Scientist: The target is a DUF3969 family protein from Paenibacillus: MNLNIELNQSEEIQKFLCILNLGMLDSLMEGVLTFEEAHTYLYRPYIAQLLKQNSANQSIIELFEECCMLEDISDIAPEKLTETFQQKKKETLYVLKSLSTTENSMYWINKFDE

The starting design is a 77-residue minibinder: MNAEELLKILEKLKKSRNPLMRQFASFVKELLSEKSGGGGSSIEKIVKIFEEVFEEIINKKIKTLEEIKEKFIKYLQ

In silico complex, binder last:
């Protein structure tokens, strides 16, 4: 079974990434996902590079670059990790709130392929 | 934190997913190599500055390798 997600507008791509990041931050905070999984699924330096190449706002670019150091904080200053997760959630929500709604928004998920 | 602990931390940071953290780790490791004959006082300063710079990076006060280097040079003079 395959999930197909179609995103072809910068604002919708950025919204999708922000919504996904909220779920990732909560999953890490609750210990449901590992940092290795987070790095495989979302926190790749490649994501920030793609955002830069597509003229995304600096705030989301910085957010994803900074989320790539969450494991470093866990390793070096674990006592700051809870506060850092909450701060990154606030920043993610701030970015998400700032993104425009397009009049020609499309369904993100149209079908599951078997 | 002591120098042994810092060396272990630097080995982890070399694998960071964040490019600035990798650059930071490489710089501090090079600096420790240059100061290895300078005695414990210089190494203790490097450890203290490392902690301060790490804090400033995670709080977005330092964003570039150049800013990291300026912090170390200023406090080691």
């Amino acid at each position: 079974m395959n999930l197909n997600i179609e995103l072809n507008q910068s604002e919708e791509i950025q919204k999708f990434l922000c919504i996904l990041n909220l779920g990732m931050l909560d999953s890490l905070m609750e210990g449901v996902l590992t940092f290795e999984e987070a790095h495989t699924y979302l926190y790749r330096p490649y994501i920030a590079q793609l955002l830069k190449q597509n003229s995304a706002n600096q705030s989301i670019i910085e957010l994803f670059e900074e989320c790539c150091m969450l494991e470093d904080i866990s390793d070096i200053a674990p006592e700051k990790l809870t506060e850092t997760f909450q701060q990154k959630k606030k920043e993610t929500l701030y970015v998400l709130k700032s993104l425009s709604t397009t009049e020609n928004s499309m369904y993100w998920i149209n079908k599951f392929d078997e | 934190m002591n120098a042994e602990e810092l060396l272990k931390i630097l080995e982890k940071l070399k694998k960071s997913r964040n490019p600035l953290m990798r650059q930071f780790a490489s710089f501090v490791k090079e600096l420790l190599s240059e100061k290895s004959g300078g005695g414990g006082s210089s190494i203790e300063k490097i450890v203290k500055i490392f902690e301060e710079v790490f804090e400033e990076i995670i709080n977005k006060k330092i964003k570039t390798l150049e800013e990291i280097k300026e912090k170390f040079i200023k406090y080691l003079q």

What does the site look like?

Colleague: It is helical and largely acidic. The target's M69, I73 and I76 form a hydrophobic strip amid E66, E71, D72 and D75, with K80 and K88 nearby. The binder covers the strip with I9 and L13 from helix 1, M21 from helix 2, and F54, I57 and I58 from helix 3, while its loop residues S16, R17, N18 and K60 add further contacts. All the structures and shifts in binding here come from computation, not experiment.

Scientist: Is binding impaired by L13M, R17I, N18D and F54L together?

Colleague: Yes, it is predicted to be badly impaired, so the starting design stays. Originally, binder L13 and F54 rest against target D72 and I76, R17 lies against target H39, and N18 hydrogen-bonds to the backbone of target E65. The mutant has no reliable placement. An aspartate may be unwelcome on this acidic surface, but no single change can be blamed.

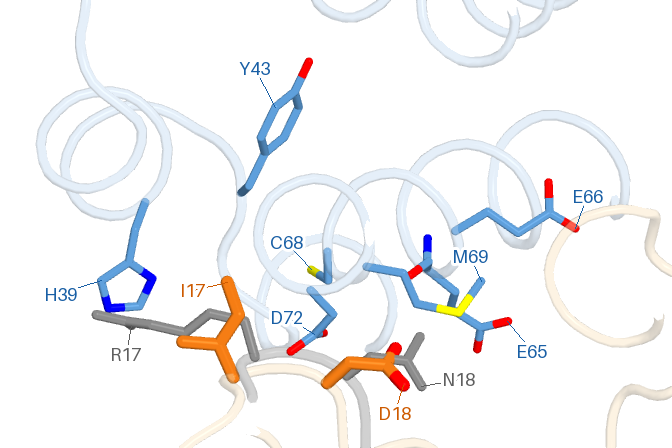
Binder N18D and R17I near target H39, E65, C68 and M69, with old side chains gray, new ones orange and target residues blue. The close-ups each come from a single predicted structure, whose polar contacts are dashed; the text counts only contacts that most of the models share.

Scientist: How would you tag the mutant with I9K, I58A, K60G and I68A: better, worse or tie?

Colleague: Better, by prediction, and all four changes carry forward. Binder K9 still touches target I76 and adds a hydrogen bond to its backbone. A58 keeps target I73 but leaves K80. G60 gives up salt bridges to target E66 and E91, but also removes a positive charge near target K88. Binder position 68 makes no steady contact either way. Elsewhere, binder R17 gains a salt bridge to target E71, and N18 loses its hydrogen bond. The credit belongs to the set.

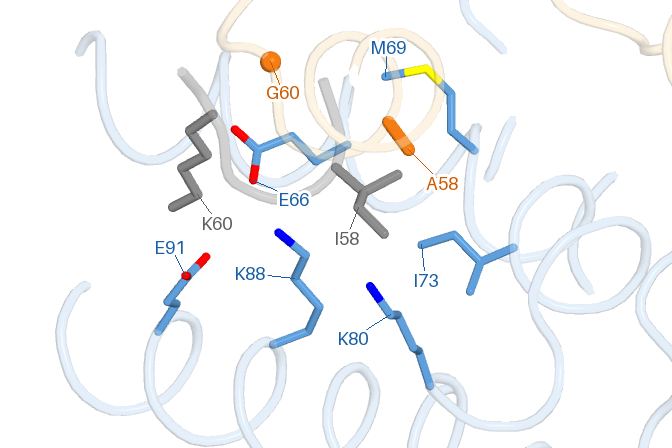
Binder I58A and K60G with target E66, I73, K80, K88 and E91.

Scientist: I only have budget for mutants that improve binding. Does E55D qualify?

Colleague: It doesn't; predicted binding is flat, so E55 stays. The shorter aspartate on helix 3 stops packing against target K80 but keeps the salt bridge, which may be enough to hold it level.

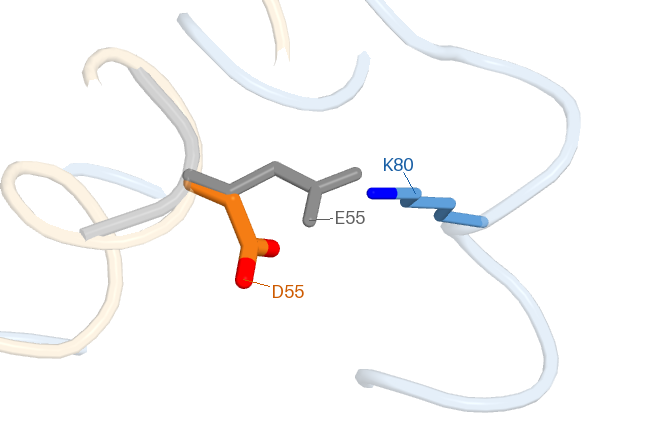
Binder E55D beside target K80.

Scientist: Does R17G impair binding?

Colleague: Yes, the computed loss is large. This loop arginine lies against target H39 and pairs with E71, whereas glycine only grazes target P45 and C68. Contacts gained elsewhere don't compensate. A long, positive side chain probably suits this acidic edge, and glycine may also loosen the loop.

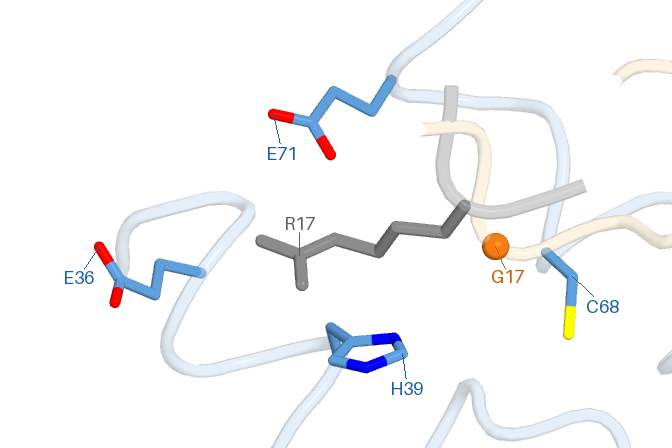
Binder R17G with target E36, H39, C68 and E71.

Scientist: Better, worse or tie for L13E, F50M, E55V and I57L?

Colleague: Worse, as modelled. Binder L13 covers target D72 and I76, while glutamate loses I76 and puts negative charge beside target D72 and D75, a plausible penalty. M50 keeps target I76, V55 touches target K80 without a salt bridge, and L57 stays marginal. Binder K9 also loses its hydrogen bond, so the cause may be shared.

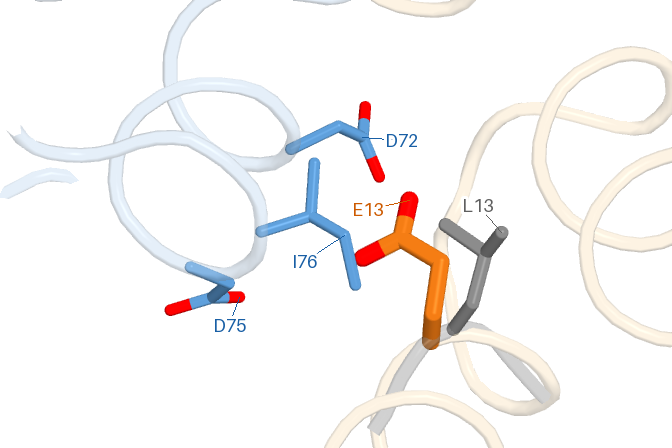
Binder L13E with target D72, D75 and I76.

Scientist: Would K9Y, S16Y, A58I and K63Y qualify as an improvement?

Colleague: They wouldn't; predicted binding falls sharply, and no dependable bound arrangement emerges. Tyrosines replace three polar links: binder K9 to the target's I76 backbone, S16 to target D72, and K63 to target E62. Losing those could explain it, though the effect of restoring I58 beside target I73 can't be separated out.

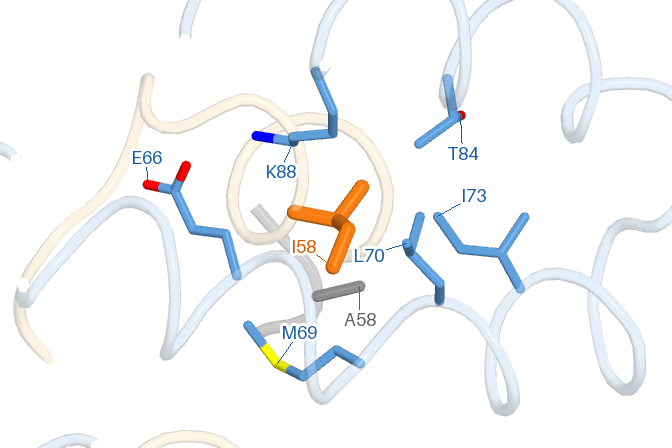
Binder A58I with target M69, L70, I73 and T84.

Scientist: Does binding suffer with K9N, L13F, A58Q and K63I?

Colleague: Yes, severely in the prediction, which leaves the new contacts uncertain. The binder again loses the lysines that reach target I76 and E62. Phenylalanine may also crowd target D72 and I76, and polar glutamine may suit target I73 poorly.

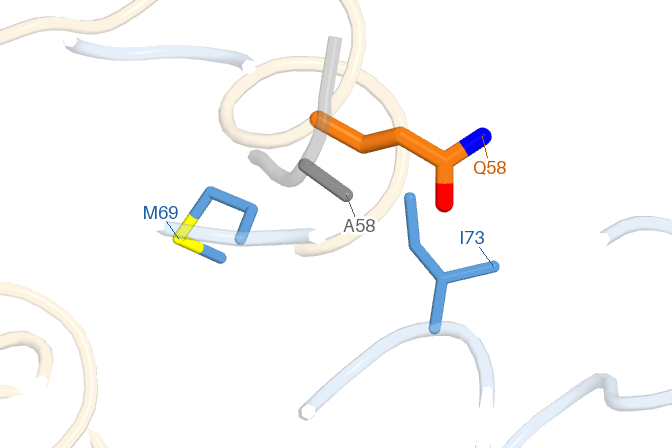
Binder A58Q with target M69 and I73.

Scientist: Which tag does E55M get: better, worse or tie?

Colleague: Better in predicted binding, and it becomes the best design so far. Methionine gives up the salt bridge to target K80 but still lies along that lysine, and now reaches target I73 too. A long, flexible, nonpolar side chain seems to gain more from the hydrophobic strip than the charge pair provides.

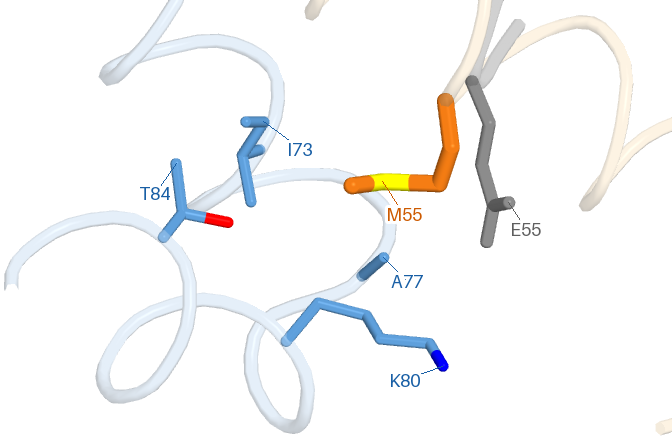
Binder E55M with target I73, A77, K80 and T84.

Scientist: Does M55N earn a place in my budget?

Colleague: It doesn't; computed binding goes down, so M55 stays. Asparagine hydrogen-bonds to target K80 but loses the packing against I73 and K80. The salt bridge from binder K63 to target E62 goes too. The hydrogen bond appears to be a poor trade for nonpolar contact.

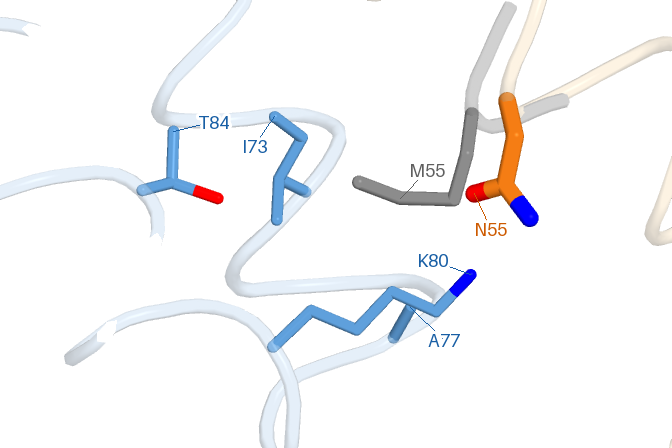
Binder M55N with target I73, A77, K80 and T84.

Scientist: Is binding impaired by K12R, L13I, M55Q and I57N?

Colleague: Yes, a large drop is predicted despite new polar contacts. Binder R12 forms salt bridges with target D72 and D75, Q55 hydrogen-bonds to target K80, E83 and T84, and N57 rests on target M69. However, I13 no longer touches target D72, Q55 misses target I73, and binder R17 loses a salt bridge it has with target E36 in the best design so far. Polar groups must shed water to pair up, so the gains may be worth less than they look.

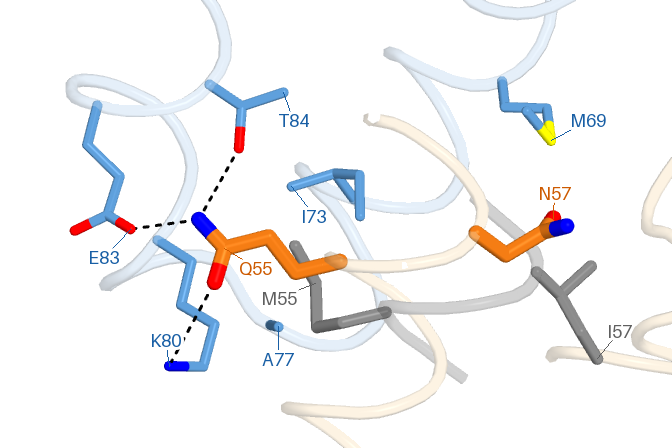
Binder M55Q and I57N with target M69, I73, K80, E83 and T84.

Scientist: Tag P19L, S26A, S41K and F54V for me: better, worse or tie.

Colleague: A predicted tie, so none is kept. The first three have no steady contact with the target. Binder F54 spans target D72, I73, I76 and A77, while valine reaches only I76. New contacts, including binder M55 with target A77 and binder N59 with target K88, may offset that loss.

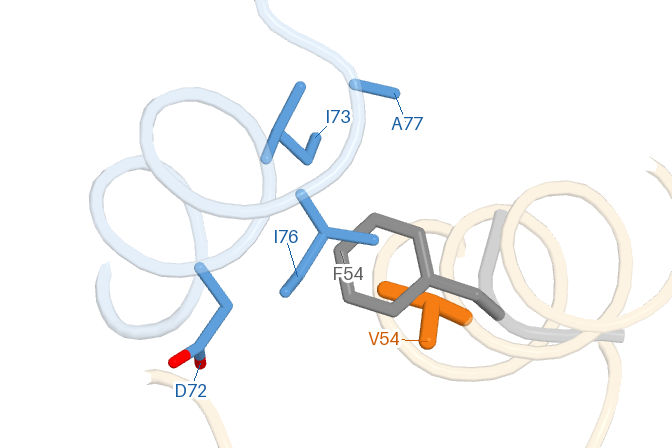
Binder F54V with target D72, I73, I76 and A77.

Scientist: If only improvements count, does the mutant with K9D, L13Y, R17F and N18T qualify?

Colleague: It doesn't; expected binding drops steeply, with no trustworthy docked position. Phenylalanine cannot reproduce binder R17's salt bridges to target E36 and E71, and D9 brings negative charge toward an acidic site. The packing of binder L13 on target I76 and of N18 on target M69 may be disturbed as well.

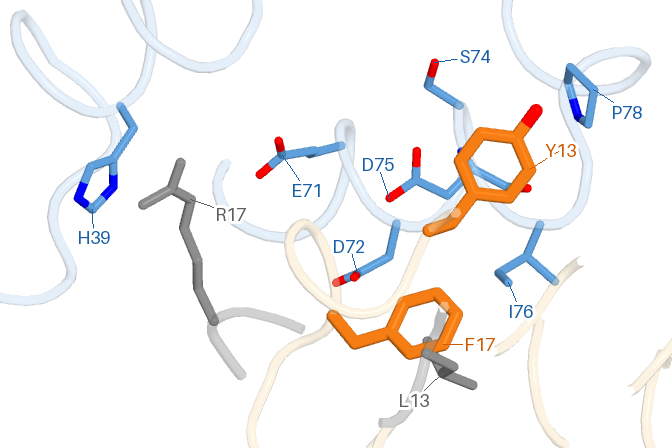
Binder R17F and L13Y, laid onto the earlier design's pose, with target H39, E71, D72 and I76.

Scientist: Does I57L alone weaken binding?

Colleague: No, it is predicted to be preserved, and I57 stays. Either side chain only brushes target M69, so the swap probably has little to alter.

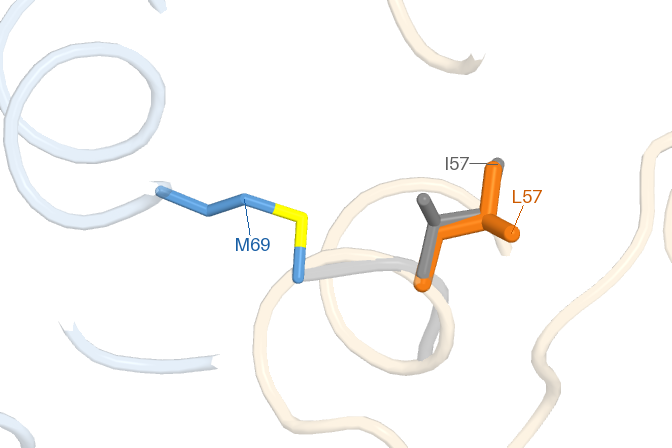
Binder I57L beside target M69.

Scientist: Is the mutant with K9E, K12R, L13K and F54D better, worse or tied?

Colleague: Far worse by prediction, and it finds no convincing fit. Binder K9, L13 and F54 all lie against target I76, with K12 at the fringe. Putting charges in place of leucine and phenylalanine probably spoils that hydrophobic cover, and D54 could repel target D72.

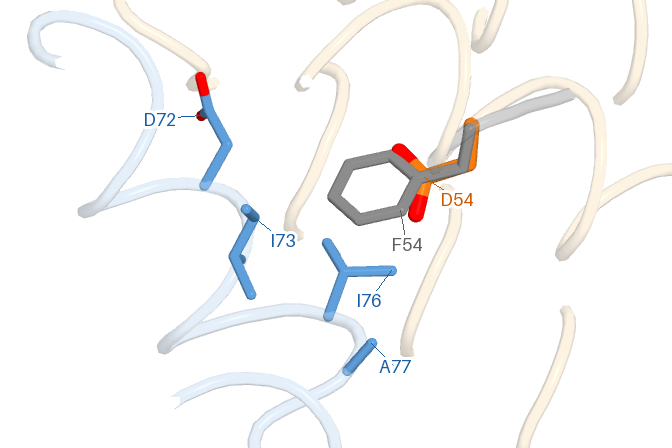
Binder F54D, laid onto the earlier design's pose, with target D72, I73, I76 and A77.

Scientist: Does A58W make the cut as an improvement?

Colleague: It doesn't; modelled binding declines. Alanine touches only target I73, and tryptophan adds target L70 and T84. But binder R17 loses its salt bridges and M21 leaves target D72, suggesting that the bulky ring shifts the binder at a cost elsewhere.

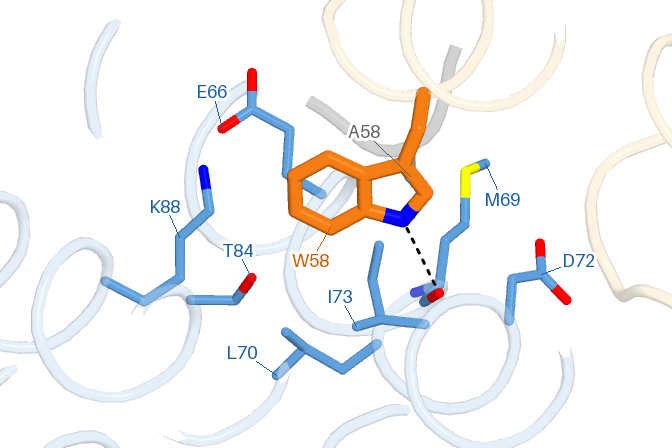
Binder A58W with target L70, D72, I73 and T84.

Scientist: Is binding impaired by N18F?

Colleague: Yes, it is predicted to weaken. The new ring in the binder's loop keeps target M69 and adds P45, but binder M21 loses target D72. Extra bulk may displace a neighbour, though the contacts don't settle it.

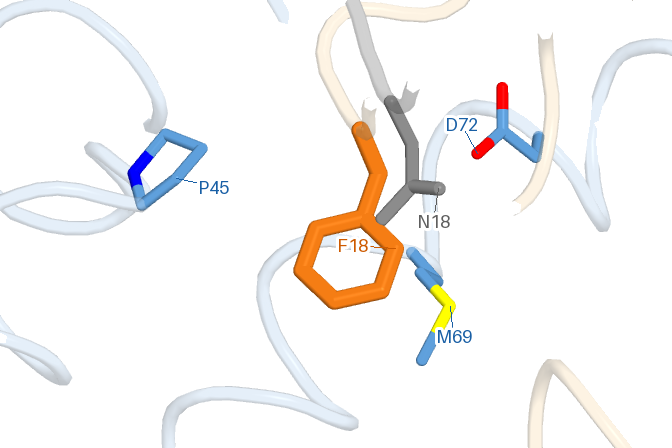
Binder N18F with target P45, M69 and D72.

Scientist: Which design comes out best overall?

Colleague: The one carrying I9K, E55M, I58A, K60G and I68A. It is predicted to bind far better than the start, with a confidently modelled interface: MNAEELLKKLEKLKKSRNPLMRQFASFVKELLSEKSGGGGSSIEKIVKIFEEVFMEIANGKIKTLEEAKEKFIKYLQ

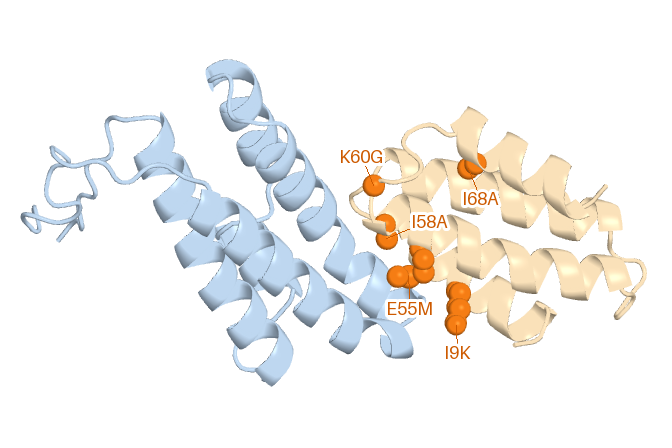
The final complex, with the target pale blue, the binder pale orange and side chains that differ from the start as orange spheres.

Scientist: So what does this target want from a binder?

Colleague: The predictions favor nonpolar cover over target I73 and I76, supplied by binder L13, F50, F54, M55 and A58, with polar links around it. Single changes give the clearest support to arginine at binder position 17, facing target E36 and E71, and methionine at 55, spanning target I73 and K80. Binder K9, S16 and K63 add links to target I76, D72 and E62, though their separate worth is unknown. Binder position 57 tolerates leucine, and 54 accepts valine in one combination.

The predictions disfavor removing binder R17, placing asparagine at 55, or adding bulky rings at 18 and 58. Less directly, they argue against charged residues at 13 and 54. They also discourage adding contacts at the expense of the arginine's salt bridges or the hydrophobic cover.